User: What is the target?

Advisor: It is FliJ, a flagellar protein from Plesiomonas shigelloides.

User: Here is the target sequence: MKALDLLLEQAGKKEQDASGHLSQARQQLSMHEAQMERIHEYRYDYCQQMSQRGCAGLNASEYHHLQQFIGHLDQNLVKQNYARRTFEEQADRARELWLDAKQKRKSLEMLVERREKQKQQKAAREEQKLNDEMAAQLLRRLQTQR

And here is the starting minibinder, 78 residues long: MSEEIKEAMEEVKEAAKDESLSNEELEEKVEVLAEKIESSSVKKSDIIIALMDLVEDAEDVDNLFVQTKLLELLKKVL

Where do they meet?

Advisor: The binder's third and fourth helices lie against a mostly helical site. Target Y42, Y46, L66, F69 and L73 offer an aromatic and hydrophobic surface, with polar residues such as Q35, D45, N76 and Q80 nearby. All structures and binding outcomes here are model predictions, so experiments might show something different.

User: Binder M52, in helix 3, rests against target H65, L66 and F69, while binder L64, in helix 4, meets target Q35 and Q80. What's the verdict on M52V with L64I?

Advisor: Unfavourable, with weaker predicted binding. The variant has no reliable placement on the target, so contacts cannot explain the loss or single out either replacement. The starting design remains the incumbent, the design that the next variant builds on.

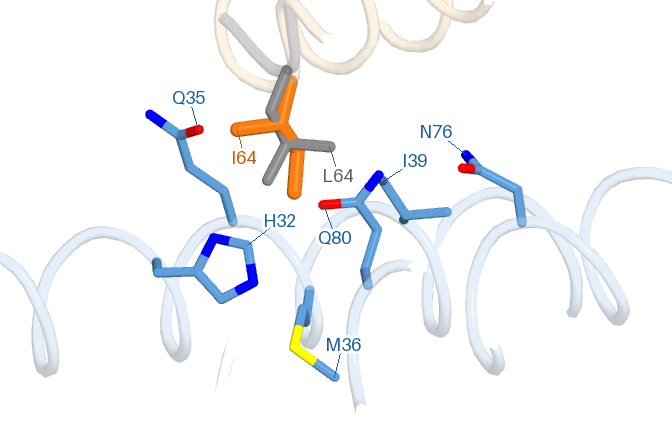
Binder L64I is shown near target Q35, I39 and Q80, with the old side chain gray, the new one orange and target residues blue. In every panel, a dashed line is a polar contact in that particular model; a bond that most other predictions lack is treated as absent in the text.

User: True or false: compared with the incumbent, L64T alone, at that spot beside target Q35 and Q80, changes binding very little.

Advisor: False; predicted binding deteriorates. Threonine keeps target Q35 but loses Q80, and binder K44 leaves target A56. The shorter, more polar side chain probably fills the space less well, so leucine stays.

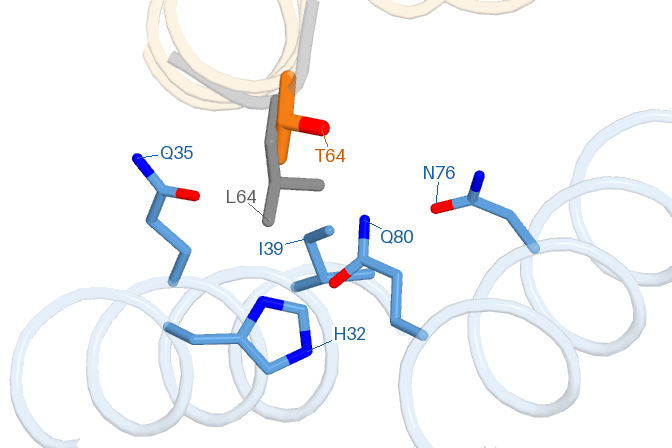
Binder L64T is shown with target Q35, N76 and Q80.

User: In the binder's loops, D62 forms a salt bridge with target K79, and the terminal L78 touches target Y46. Where does the D62N and L78M variant land relative to the incumbent?

Advisor: Above it in the predictions, so both replacements carry forward. Binder N62 only grazes target K79 and Q80, while M78 reaches target Y46, Q49 and C55. Elsewhere, binder K44 leaves target A56, and binder D46 nears the similarly charged target E62. Methionine's flexible reach may help, but either replacement could be responsible.

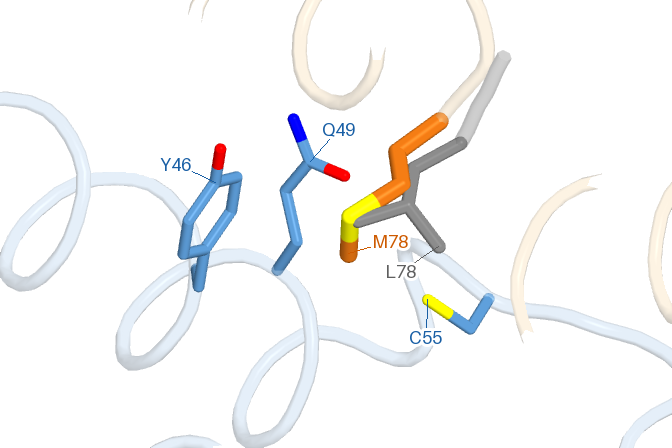
Binder L78M is shown with target Y46, Q49 and C55.

User: In this new incumbent, binder L64 still meets target Q35 and Q80. What's the verdict on L64T here?

Advisor: Unfavourable again, with weaker modelled binding. Threonine hardly reaches either glutamine. Binder E56 gains contact with target F69 and binder E59 a hydrogen bond to target N76, but these apparently cannot make up for leucine's packing.

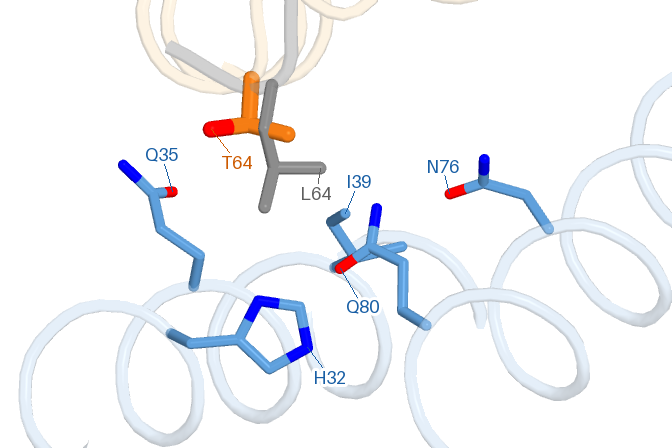
Binder L64T is shown among target H32, Q35, I39 and Q80.

User: Binder K75, in helix 4, lies against target Y42 and forms a salt bridge with target D45. Binder M78 touches target Y46, Q49 and C55. True or false: K75F with M78V changes binding very little.

Advisor: False; computed binding deteriorates. Phenylalanine contacts target Y42, D45, Y46 and F69, without the salt bridge. Valine keeps target Y46 and makes a backbone hydrogen bond to target R53. The binder shifts, separating its M52 from target L66 and its V55 from target F69, which may outweigh the new contacts.

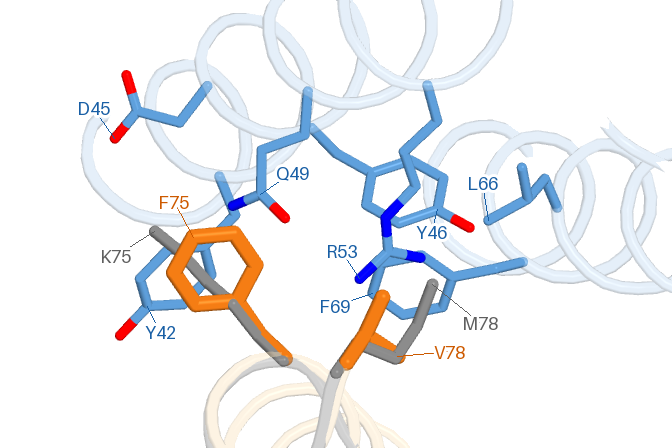
Binder K75F and M78V are shown near target Y42, D45, Y46 and R53, with the old binder laid onto the new pose.

User: Binder E59, in helix 3, touches target H72 and N76, with a hydrogen bond to the histidine. Where does E59M land relative to the incumbent?

Advisor: Above it in predicted binding, and it becomes the incumbent. Methionine lies against target H72, L73 and N76, with a backbone hydrogen bond to target K79, and binder E56 gains target F69. Reaching the hydrophobic leucine seems worth more than the lost hydrogen bond.

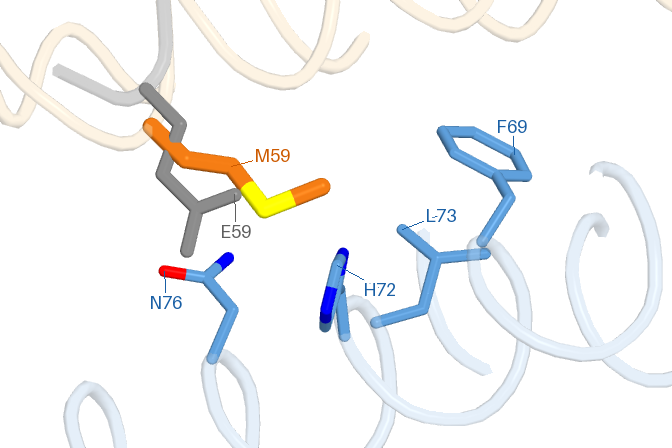
Binder E59M is shown with target F69, H72, L73 and N76.

User: Binder E56, in helix 3, contacts target F69 and hydrogen-bonds to target H72. Binder N62 now hydrogen-bonds to target Q80. What's the verdict on E56N with N62Q?

Advisor: Unfavourable: binding is expected to weaken. Binder N56 keeps the hydrogen bond but loses the packing against both rings, and Q62 finds no lasting partner. Side-chain length may matter at either position.

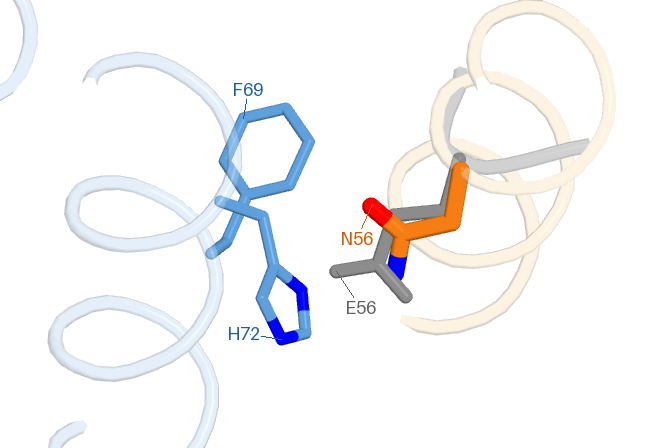
Binder E56N is shown beside target F69 and H72.

User: Binder D53, in helix 3, hydrogen-bonds to target H65, and binder E72, in helix 4, leans on target Y42. True or false: D53M with E72P changes binding very little.

Advisor: False; modelled binding deteriorates. Methionine makes no consistent contact, while proline still touches the tyrosine. The binder repositions, gaining polar contacts with target N76 and K79 but losing its hydrogen bond to Q80. Proline lacks the backbone amide hydrogen that helices rely on, so distortion is plausible, though losing the bond to target H65 could also matter.

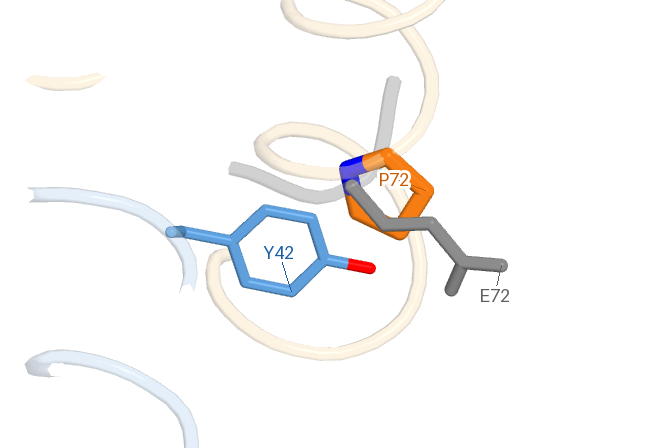
Binder E72P is shown beside target Y42.

User: Binder M52 touches target H65, L66 and F69, and binder E56 touches target F69 and H72. Where does the M52T and E56M variant land?

Advisor: On par in the predictions, so the incumbent stays. Threonine hydrogen-bonds to target H65 and keeps F69, while methionine covers target F69 and H72 without a hydrogen bond. Both replacements may be tolerated, or their effects may cancel.

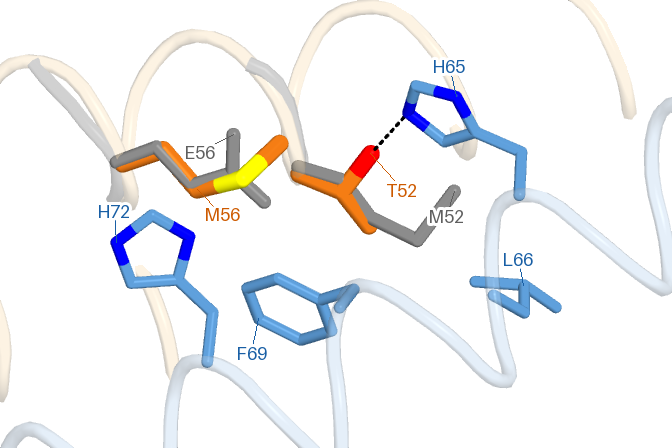
Binder M52T and E56M are shown with target H65, L66, F69 and H72.

User: Binder I49, in helix 3, sits against target E62 and H65, and binder E72 against target Y42. What's the verdict on I49L with E72D?

Advisor: Unfavourable, with weaker computed binding. Leucine retains only target H65, whereas aspartate keeps target Y42 and adds a hydrogen bond to it. The cause could be lost packing or aspartate's poorer fit to a helical backbone.

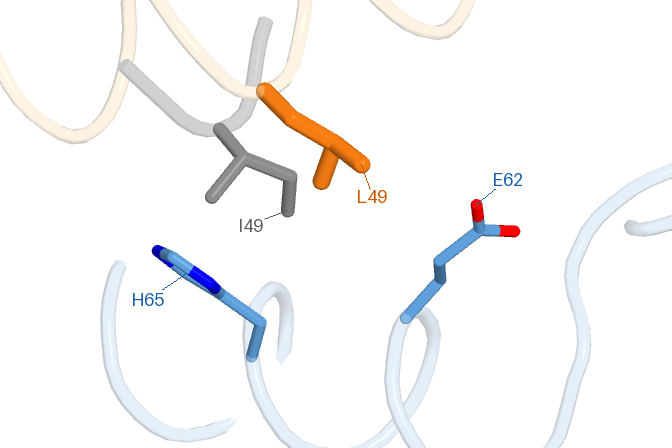
Binder I49L is shown with target E62 and H65.

User: Binder L64 now nestles against target Q35, I39 and Q80. True or false: L64N changes binding very little.

Advisor: False; predicted binding deteriorates. Asparagine keeps only target Q35. Binder N62 also loses its bond to target Q80, and binder L71 leaves target I39. As with threonine, a smaller polar residue seems unable to hold this end of the interface as leucine does.

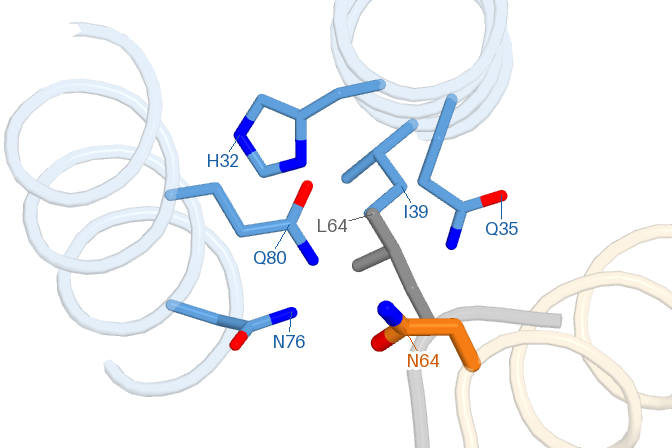
Binder L64N is shown with target Q35, I39 and Q80.

User: Within helix 3, binder I49 contacts target E62 and H65, and binder V55 contacts target F69. Where does the I49L and V55P variant land?

Advisor: Far below the incumbent in predicted binding. No dependable bound arrangement emerges, so there are no new contacts to interpret. Proline disrupting helix 3 is a likely explanation, although this variant does not isolate it.

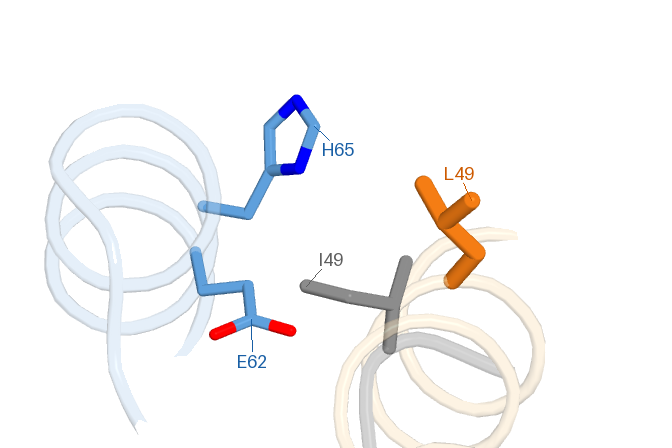
Binder I49L is shown beside target E62 and H65.

User: What's the verdict on K75H, replacing the lysine that lies along target Y42 and pairs with the charge of target D45?

Advisor: Neutral. Predicted binding is about the same, and lysine stays. Histidine touches both residues without the salt bridge, suggesting that the charge pairing contributes little overall.

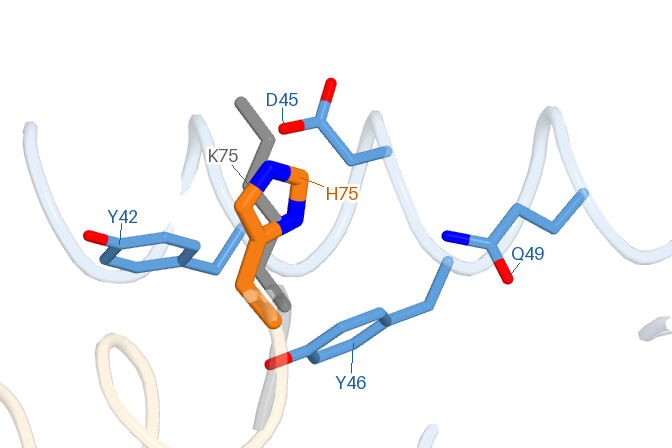
Binder K75H is shown with target Y42, D45, Y46 and Q49.

User: Binder M59's side chain meets target H72, L73 and N76, and binder M78 now meets target Y46, Q49 and L66. True or false: M59Q with M78L changes binding very little.

Advisor: False; binding is expected to deteriorate. Glutamine retains only target N76, and leucine keeps target Y46 and Q49 but misses L66. Each gives up contact with a target leucine, which fits a preference for long nonpolar side chains without showing which loss matters more.

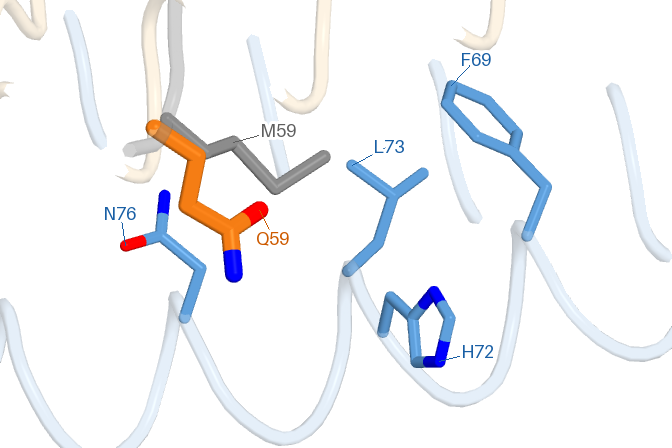
Binder M59Q is shown with target H72, L73 and N76.

User: Binder L74, in helix 4, touches target Y46 and F69. Where does L74F land relative to the incumbent?

Advisor: On par in modelled binding, so it is not kept. Phenylalanine holds target Y46 and trades F69 for L66, which binder M78 stops touching. The larger ring seems merely to redistribute the packing.

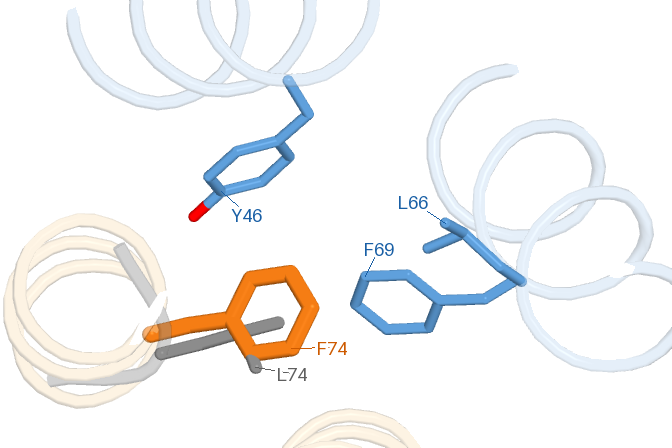
Binder L74F is shown with target Y46, L66 and F69.

User: Binder M52 contacts target H65, L66 and F69, while binder T68, in helix 4, only brushes target Q35, R38, I39 and Y42. What's the verdict on M52A with T68V?

Advisor: Favourable: predicted binding improves, making this the incumbent. Alanine keeps target F69, and binder I48 picks up target L66. Valine settles against target Q35, R38 and I39. Exchanging threonine's hydroxyl for a methyl plausibly suits the isoleucine and the arginine's carbon chain, but the credit belongs to the pair.

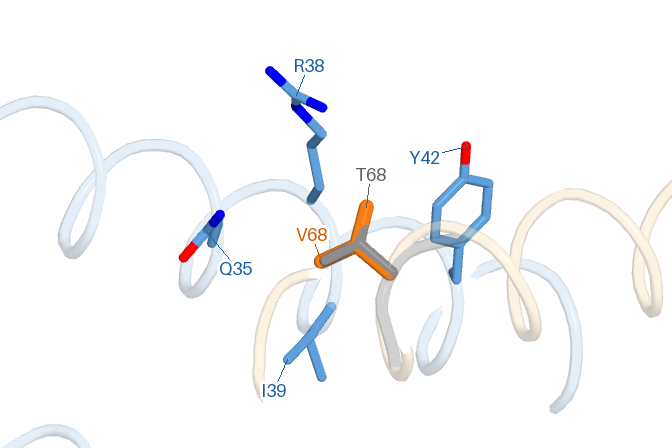
Binder T68V is shown with target Q35, R38, I39 and Y42.

User: Binder K75 still touches target Y42 and keeps its salt bridge to target D45. True or false: K75L changes binding very little.

Advisor: True, by prediction, and the incumbent stands. Leucine contacts target Y42, D45 and Y46. Binder M78 gains target M50, while binder L71 loses its packing and backbone hydrogen bond with target Y46. Again, the salt bridge appears replaceable.

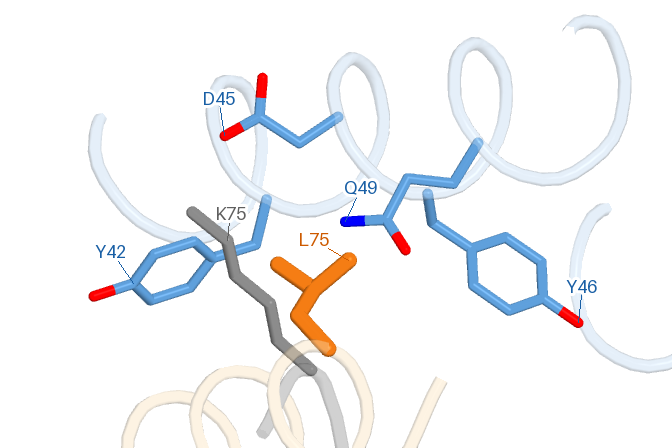
Binder K75L is shown with target Y42, D45 and Y46.

User: Binder V68 rests against target Q35, R38 and I39. Where does V68Q land relative to the incumbent?

Advisor: Below it in computed binding. Glutamine touches and hydrogen-bonds to target R38 but loses Q35 and I39. Binder K69 also moves away from the like charge of target R38. Even so, compact nonpolar packing appears to be worth more here than these polar gains.

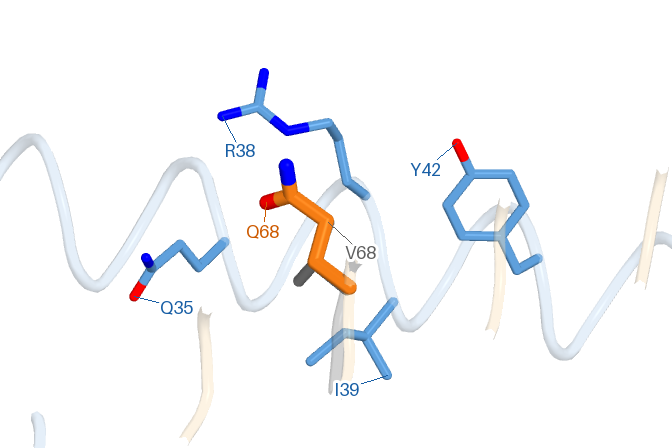
Binder V68Q is shown with target Q35, R38 and I39.

User: Which design is best overall?

Advisor: The incumbent carrying M52A, E59M, D62N, T68V and L78M. Its predicted binding is far better than the starting design's, and its interface is modelled with confidence.

Its sequence is: MSEEIKEAMEEVKEAAKDESLSNEELEEKVEVLAEKIESSSVKKSDIIIALADLVEDAMDVNNLFVQVKLLELLKKVM

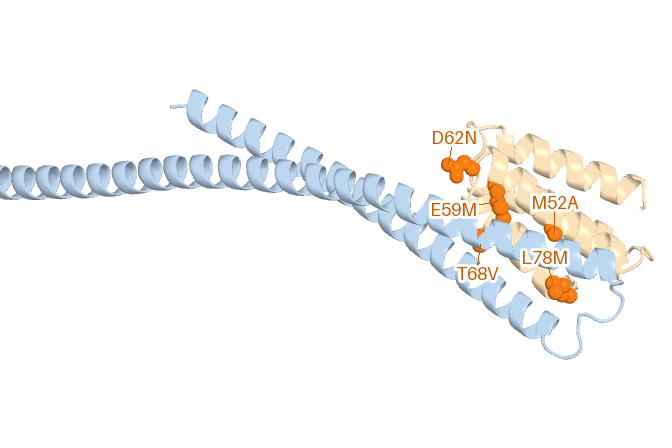
The whole final complex is shown with the target pale blue, the binder pale orange and the side chains that differ from the start as orange spheres.

User: What does this target want from a binder?

Advisor: The predictions favour two intact helices presenting well-fitted nonpolar side chains. Binder L71, never replaced, spans target I39, Y42, Y46, F69 and L73, with binder V55 and L74 also meeting that phenylalanine. The clearest preferences come from single replacements: methionine at binder position 59 to reach target L73, leucine at 64 against target Q35, I39 and Q80, and valine rather than glutamine at 68 against target Q35, R38 and I39.

Paired replacements give more tentative support to binder M78, N62 and I49, and suggest that position 52 can be small. Binder D53, E56 and Q67 supply hydrogen bonds to target H65, H72 and N76, respectively. Binder position 74 accepts phenylalanine, and 75 accepts histidine or leucine.

The predictions argue against small polar residues at binder position 64 and against trading snug packing for a hydrogen bond at 68. On the evidence of paired replacements, they also disfavour proline within either binding helix.